The binder, a nanobody, covered a mostly loop-built surface, bordered by strands and helices, on a TOD1/MUCI70 glycosyltransferase-like domain-containing protein from Phaeodactylibacter xiamenensis. All structures and effects on binding described here were computed, and however reasonable they look, none was measured.

Target sequence: MQFTGSAILSLFREALRQSPFVLFRHPYRDCIYEEADWCTRHHKDDPVLIQKTVDTIRTQNYPPHQGLAACGLIARQHHHAAVIQFSNAWWHFYQQHSRRDQLSFNYIAWQQQLPFRALPINIYDNPYLSIAPHKNRG

Starting nanobody: QVQLVESGGGLVQAEGSLRLSCLVSGDISGDNGLGWYRQAPGKQREFVARIYDDGDTYYADSVRGRFTISKDNSKKTLYLQMGSLQPEDTAVYYCRLLYYNSYWGQGTQVTVSS

Computed backbone of the complex, before any changes:
């Protein structure tokens, strides 16, 4: 990953004044359930774990089209109580489910009421950073 | 704490129009956006439309071209302009902060008659 250093740092600093956890809006998809289908079709993780993840989330009545984050770059206030609580819940979820961040971040943040900010910047096409192409982007 | 109060529902004839309002109170600085959902009797809640904090909008296929989401930041109000209404649009309509796990309040009832 490559970015124009001081510009991206300034963007994160400003956003972190408003939120203890900052990442990016997914540029292509907005639904964790559609993301799971995409991950299965593109072989992004074990399909048994993907299905287990979807089943868990659906059982909790997580709404479709609730939004989706791109988890490739994250800035956070690691001592903030809500961030610690979220991080513990997210890590424990990983132990039993898919390891694709984008199949769990928005669900756990929703469940834990994490006050995150998803910046409206396409991490693959923006003036602040350059990311090497990935064949199965997600 | 944030409170969202829907209004503007009612009874309307098919092909009619209606505008829903959602008054947002509380601190939403740094919010990611707002959206509308609906729930018809006996069905699960479904997504209708979303407006992000940068103004980008997205619509469910069933309402695209007929409904318009907008917001007025100075009035802290979210709107849903509904046109070409059909009986299938009959539902309770809810507004929500994007990503936020909040109460599904009372909503506002829209009933479209033939």

Residues are numbered sequentially along each chain, without an antibody numbering scheme. In the starting model, the binder's CDR1 met target F116 to A118, CDR2 faced target R25 and D30, and CDR3 and the framework lay along the target loop from P63 to G67. Every substitution was in the binder, and each mutant was compared with its parent, the best design up to that point.

D54N, in CDR2, was predicted to impair binding severely. D54 had formed a salt bridge with target R25 and rested against P120, whereas the mutant could not be placed reliably on the target. Asparagine keeps the size of aspartate but lacks its charge, which suggested that the ion pair mattered.

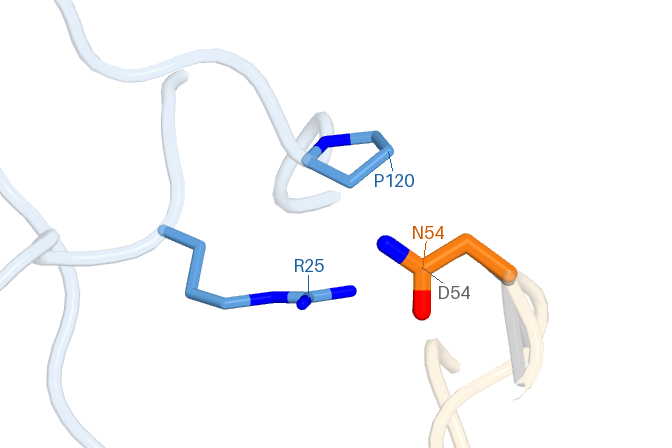
D54N overlaid on the parent's pose near target R25 and P120, with the old side chain in gray, the new one in orange and target residues in blue. In every panel, a dashed line is a polar contact in that particular model; a bond that most other predictions lack is treated as absent in the text.

R50K in CDR2, combined with N101Y in CDR3, scored far below the parent. R50 had made a salt bridge with target D30 and a hydrogen bond to the H65 backbone, while N101 had lain against target W110 with its backbone bonded to Q113. No dependable binding mode emerged. Lysine's more limited hydrogen bonding or tyrosine's bulk could have been responsible.

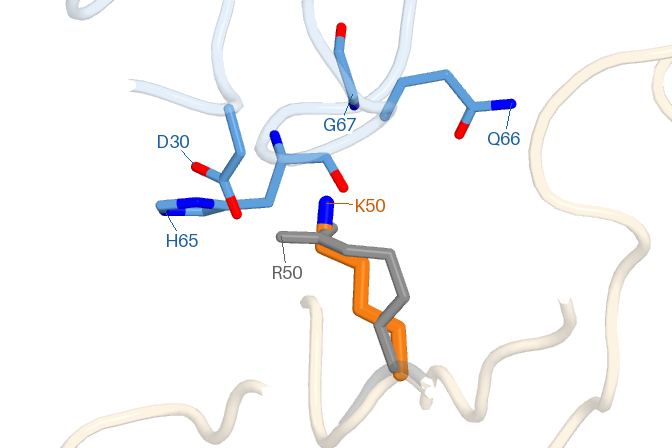
R50K overlaid on the parent's pose, with target D30, H65, Q66 and G67.

The CDR2 mutant Y52I underperformed in silico. Y52 had packed against target R25, and with isoleucine the complex became uncertain. A flat aromatic ring can lie along an arginine side chain in a way that a branched aliphatic group probably could not reproduce.

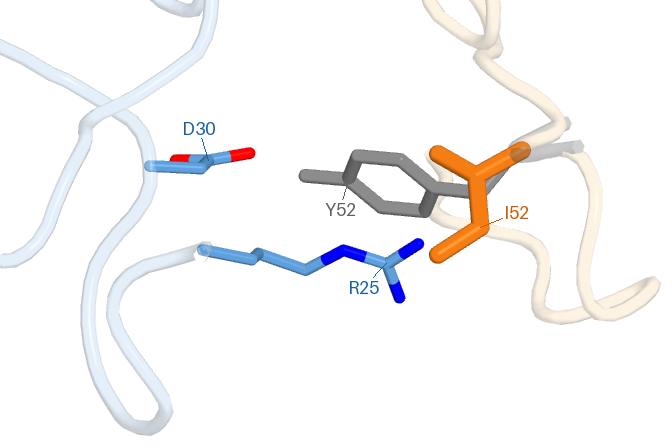
Y52I overlaid on the parent's pose, with target R25 and D30.

L97A, in CDR3, was predicted to be damaging. L97 had only grazed target Q66, so its contacts did not explain the loss or the mutant's ill-defined placement. The leucine may have supported the shape of the binder's own loop.

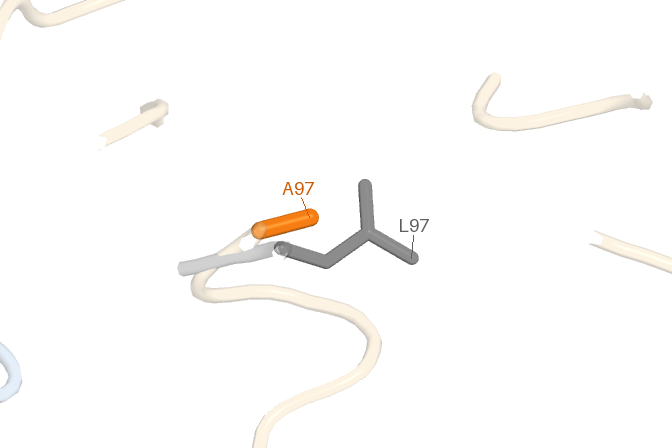
L97A, with no target residue near enough to be drawn.

Pairing D31Y in CDR1 with Y99S in CDR3 was predicted to destabilize the complex greatly. D31 had made only marginal contact with target R117, but Y99 had nestled against target Q66, G67, F116 and A118. The mutant had no trustworthy pose. Loss of that large ring was the likelier cause, although the pair did not separate the effects.

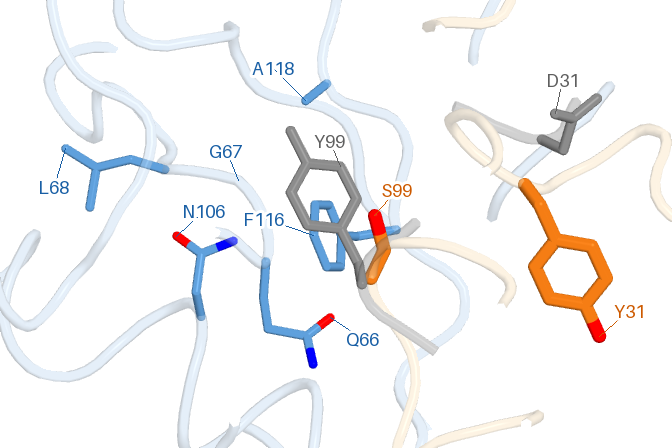
The Y99S and D31Y mutant, with target Q66, G67, L68, N106, F116 and A118.

D31Y together with Y58K in CDR2 outperformed the parent in silico. Y31 stayed as peripheral to target R117 as the aspartate had been. Y58 had lacked a stable partner, whereas K58 reached target D30 and H65, bringing a positive charge near an acidic residue. Binder Y37 gained contact with target P64, while binder N32 stopped packing on R117 and binder D56 lost its salt bridge to R25. The contacts pointed to the lysine without isolating it, and both substitutions were carried forward.

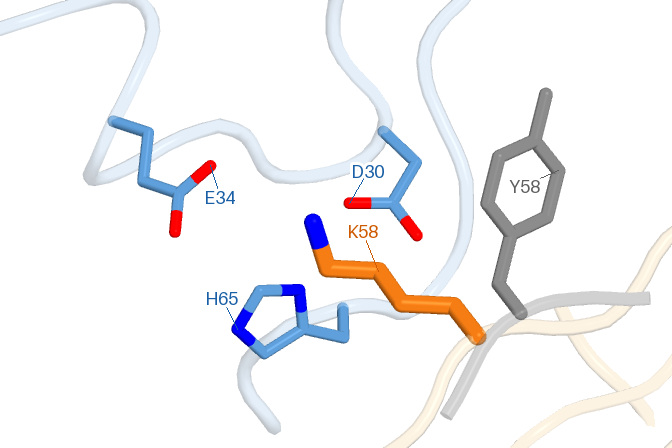
Y58K, with target D30, E34 and H65.

Y99F was predicted to improve binding and was retained. In this parent, Y99 had packed against target Q66, G67, N106 and F116. F99 lay against G67, L68 and F116, and its backbone hydrogen-bonded to that of Q66. Removing the hydroxyl plausibly let the ring settle among nonpolar neighbors. Meanwhile, binder K58 exchanged simple packing on target D30 for salt bridges with D30 and E34.

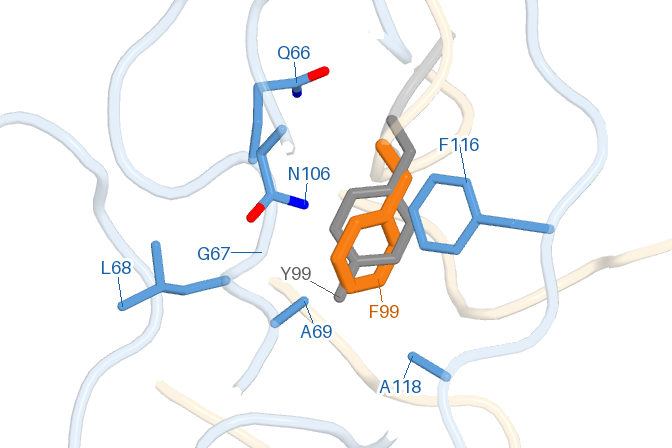
Y99F, with target Q66, G67, L68, A69, N106, F116 and A118.

With R96A in CDR3, the design scored far below its parent. R96 had merely brushed target P63, Q66 and W110, and alanine made no lasting contact. The wider changes were more telling: binder F99 lost its backbone bond with Q66 and its packing on L68, and binder N101 lost its bond to Q113. The arginine therefore seemed to help hold CDR3 in position.

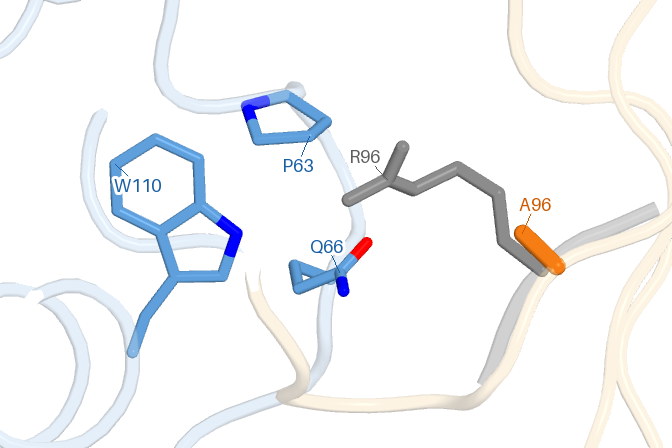
R96A, with target P63, Q66 and W110.

L98Y, also in CDR3, was predicted to be highly damaging. L98 had rested on target Q66, and the tyrosine mutant yielded no reliable complex. The longer, rigid ring may have been too large for a position so close to the target loop.

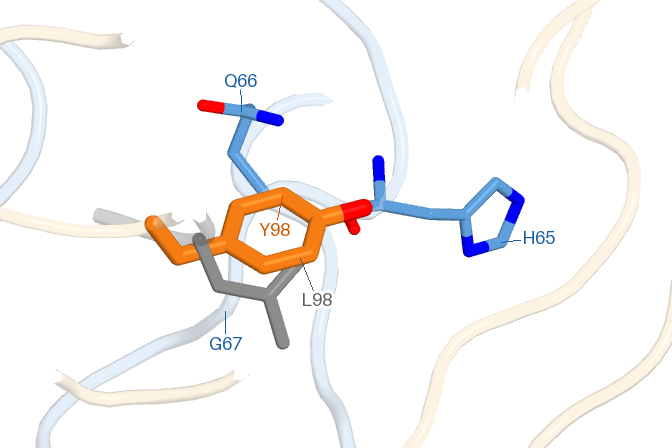
L98Y overlaid on the parent's pose, with target H65, Q66 and G67.

D54L underperformed by a wide margin in silico. The parent's aspartate had paired with target R25 and touched P120, and the mutant's placement was unresolved. Leucine could in principle pack on a proline but cannot form a salt bridge. As with D54N, the missing negative charge was the simplest explanation.

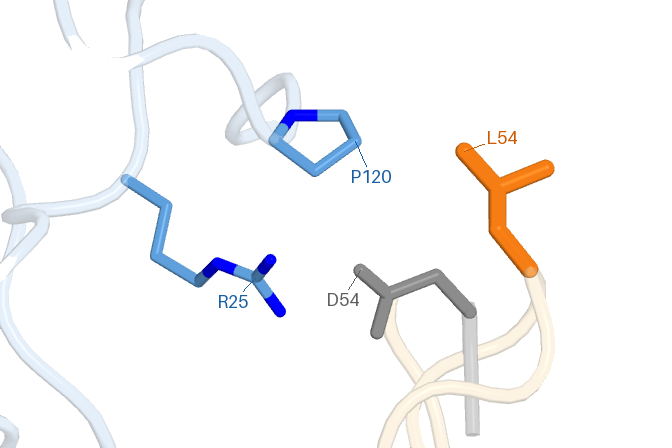
D54L, with target R25 and P120.

The CDR3 double mutant F99K and Y100Q was predicted to impair binding sharply. F99 had occupied the patch formed by target G67, L68 and F116, while Y100 had packed on P115 and hydrogen-bonded to the F116 backbone. Without these rings, no convincing pose was found. A charge on the nonpolar patch was probably costly, but the contribution of Y100Q remained unknown.

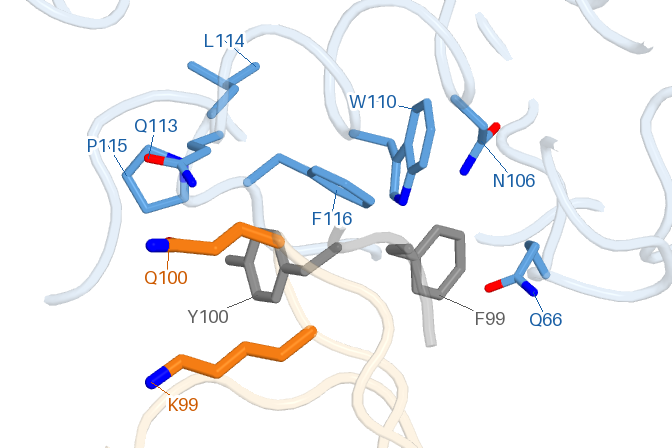
Y100Q and F99K, with target Q66, N106, W110, Q113, L114, P115 and F116.

Y100R was predicted to be tolerated, scoring about level with the parent, which was kept. Arginine traded the tyrosine's interactions with target P115 and F116 for glancing contacts with Q66, W110, Q113 and L114. Binder K58 lost its salt bridges but packed on D30, and binder Y52 gained contact with G67. Position 100 apparently could accept another long side chain.

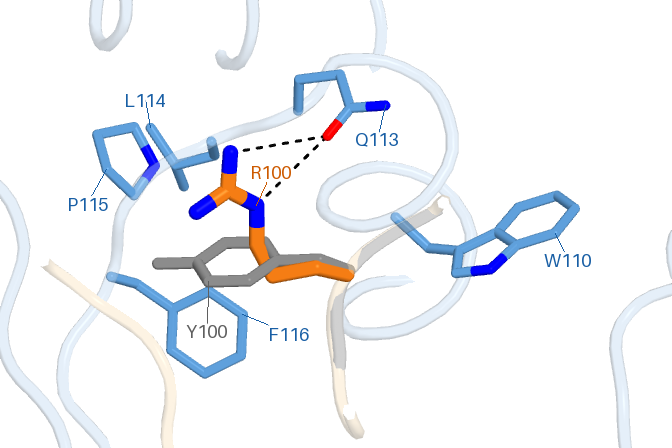
Y100R, with target W110, Q113, L114, P115 and F116.

K58N scored below the parent. The lysine's salt bridges to target D30 and E34 disappeared, and the shorter, neutral asparagine found no steady partner. Binder Y37 also lost its packing on P63 and its bond to the P64 backbone, and new bonds from binder R50 and D53 evidently did not compensate. This supported a role for a long, positive side chain facing the acidic patch.

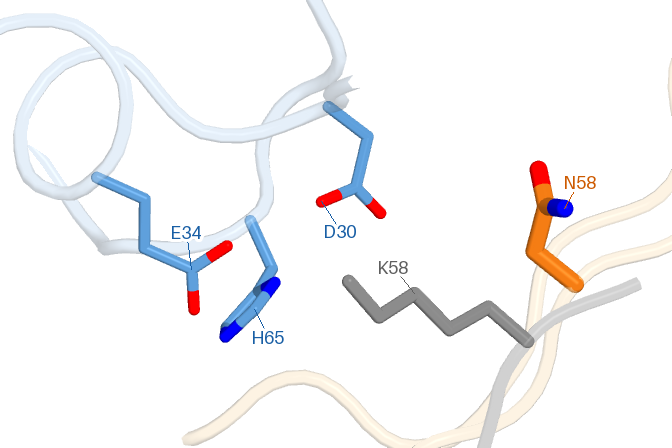
K58N, with target D30, E34 and H65.

N32Q, in CDR1, was predicted to stabilize the complex, and this mutant became the parent. Glutamine preserved the asparagine's hydrogen bonds to target R117 and to the backbones of F116 and A118, and added packing against R117. Its extra methylene probably supplied more contact surface while keeping the amide within reach. Elsewhere, binder R96 settled onto target P63 and binder D54 lost contact with P120.

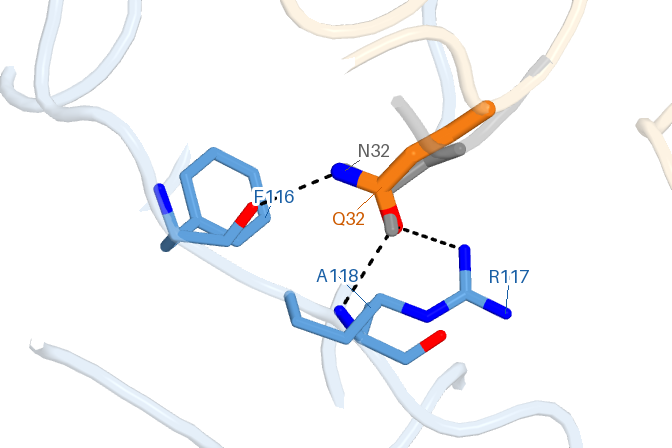
N32Q, with target F116, R117 and A118.

Combining D54N with L97R was predicted to destabilize the complex. N54 only skimmed target R25 and P120, in place of the aspartate's salt bridge to R25, while R97 kept the leucine's backbone bond to target Q66. Binder Y37 lost its bond to Q66, and binder K58 lost E34 and H65. The result agreed with the earlier losses at position 54, leaving the effect of L97R undetermined.

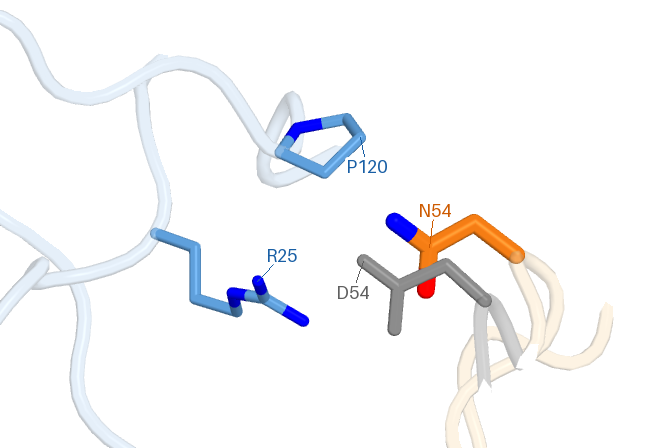
D54N, with target R25 and P120.

Y100A underperformed the parent in silico. Y100 had packed against target F116 and bonded to its backbone, whereas alanine made only faint contact with Q66 and W110. Binder Q32 also lost its hydrogen bond to R117. Since arginine had been tolerated here, side-chain size seemed more important than aromatic character.

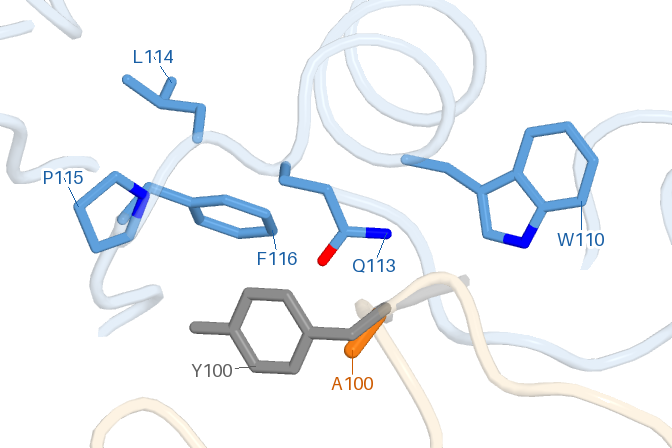
Y100A, with target W110, Q113, L114, P115 and F116.

Y52Q was predicted to impair binding substantially. The tyrosine's packing on target R25 gave way to a slight touch on D30. Binder Q32 picked up contact with R25 but lost its interactions with R117 and the F116 backbone, suggesting that the binder had shifted. Together with Y52I, this implied that the aromatic ring helped anchor the binder at R25.

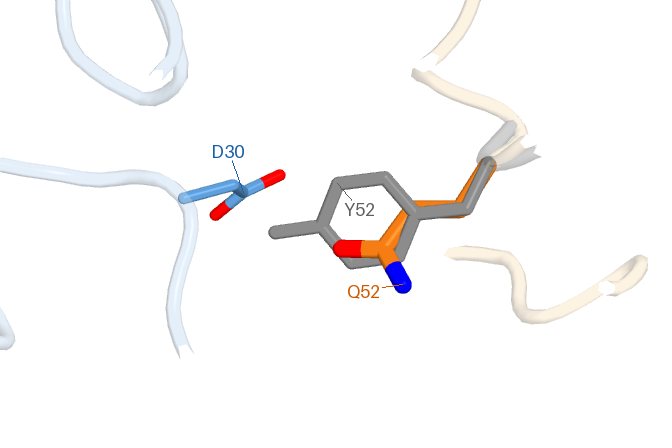
Y52Q with the parent overlaid on the mutant's pose, showing target D30.

The best design overall carried D31Y, N32Q, Y58K and Y99F. It scored far above the starting nanobody, and its interface was modelled with confidence.

Final nanobody: QVQLVESGGGLVQAEGSLRLSCLVSGDISGYQGLGWYRQAPGKQREFVARIYDDGDTKYADSVRGRFTISKDNSKKTLYLQMGSLQPEDTAVYYCRLLFYNSYWGQGTQVTVSS

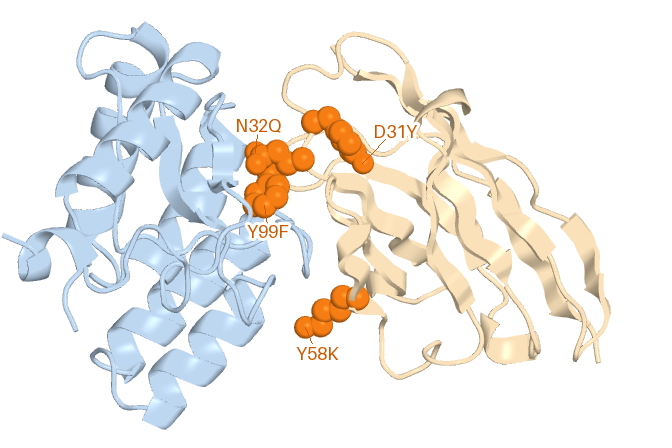
The final complex, with the target in pale blue, the binder in pale orange and side chains that differ from the start as orange spheres.

The predictions favored a binder that matched the target's charges and packed closely along its loops. Target R25 was best met by an aspartate at binder position 54 and an aromatic ring at 52, with binder D53 also pairing with R25 and R117. Target D30 and E34 favored a lysine at 58, alongside binder R50 at D30. The patch of target G67, L68, F116 and A118 suited a phenylalanine at 99, and the stretch from F116 to A118 suited a glutamine at 32 and a large residue, tyrosine or arginine, at 100. Framework residues Y37, F47 and W104 covered target P63 to Q66 but were never varied, and Y31 had no demonstrated benefit of its own.

The models argued against neutralizing position 54 or 58, removing the ring at 52, enlarging L98 to tyrosine, or trimming R96, L97 or Y100 to alanine, even though R96 and L97 had made little direct contact when tested. Serine or lysine at 99 was also disfavored, although each was tried only alongside another substitution.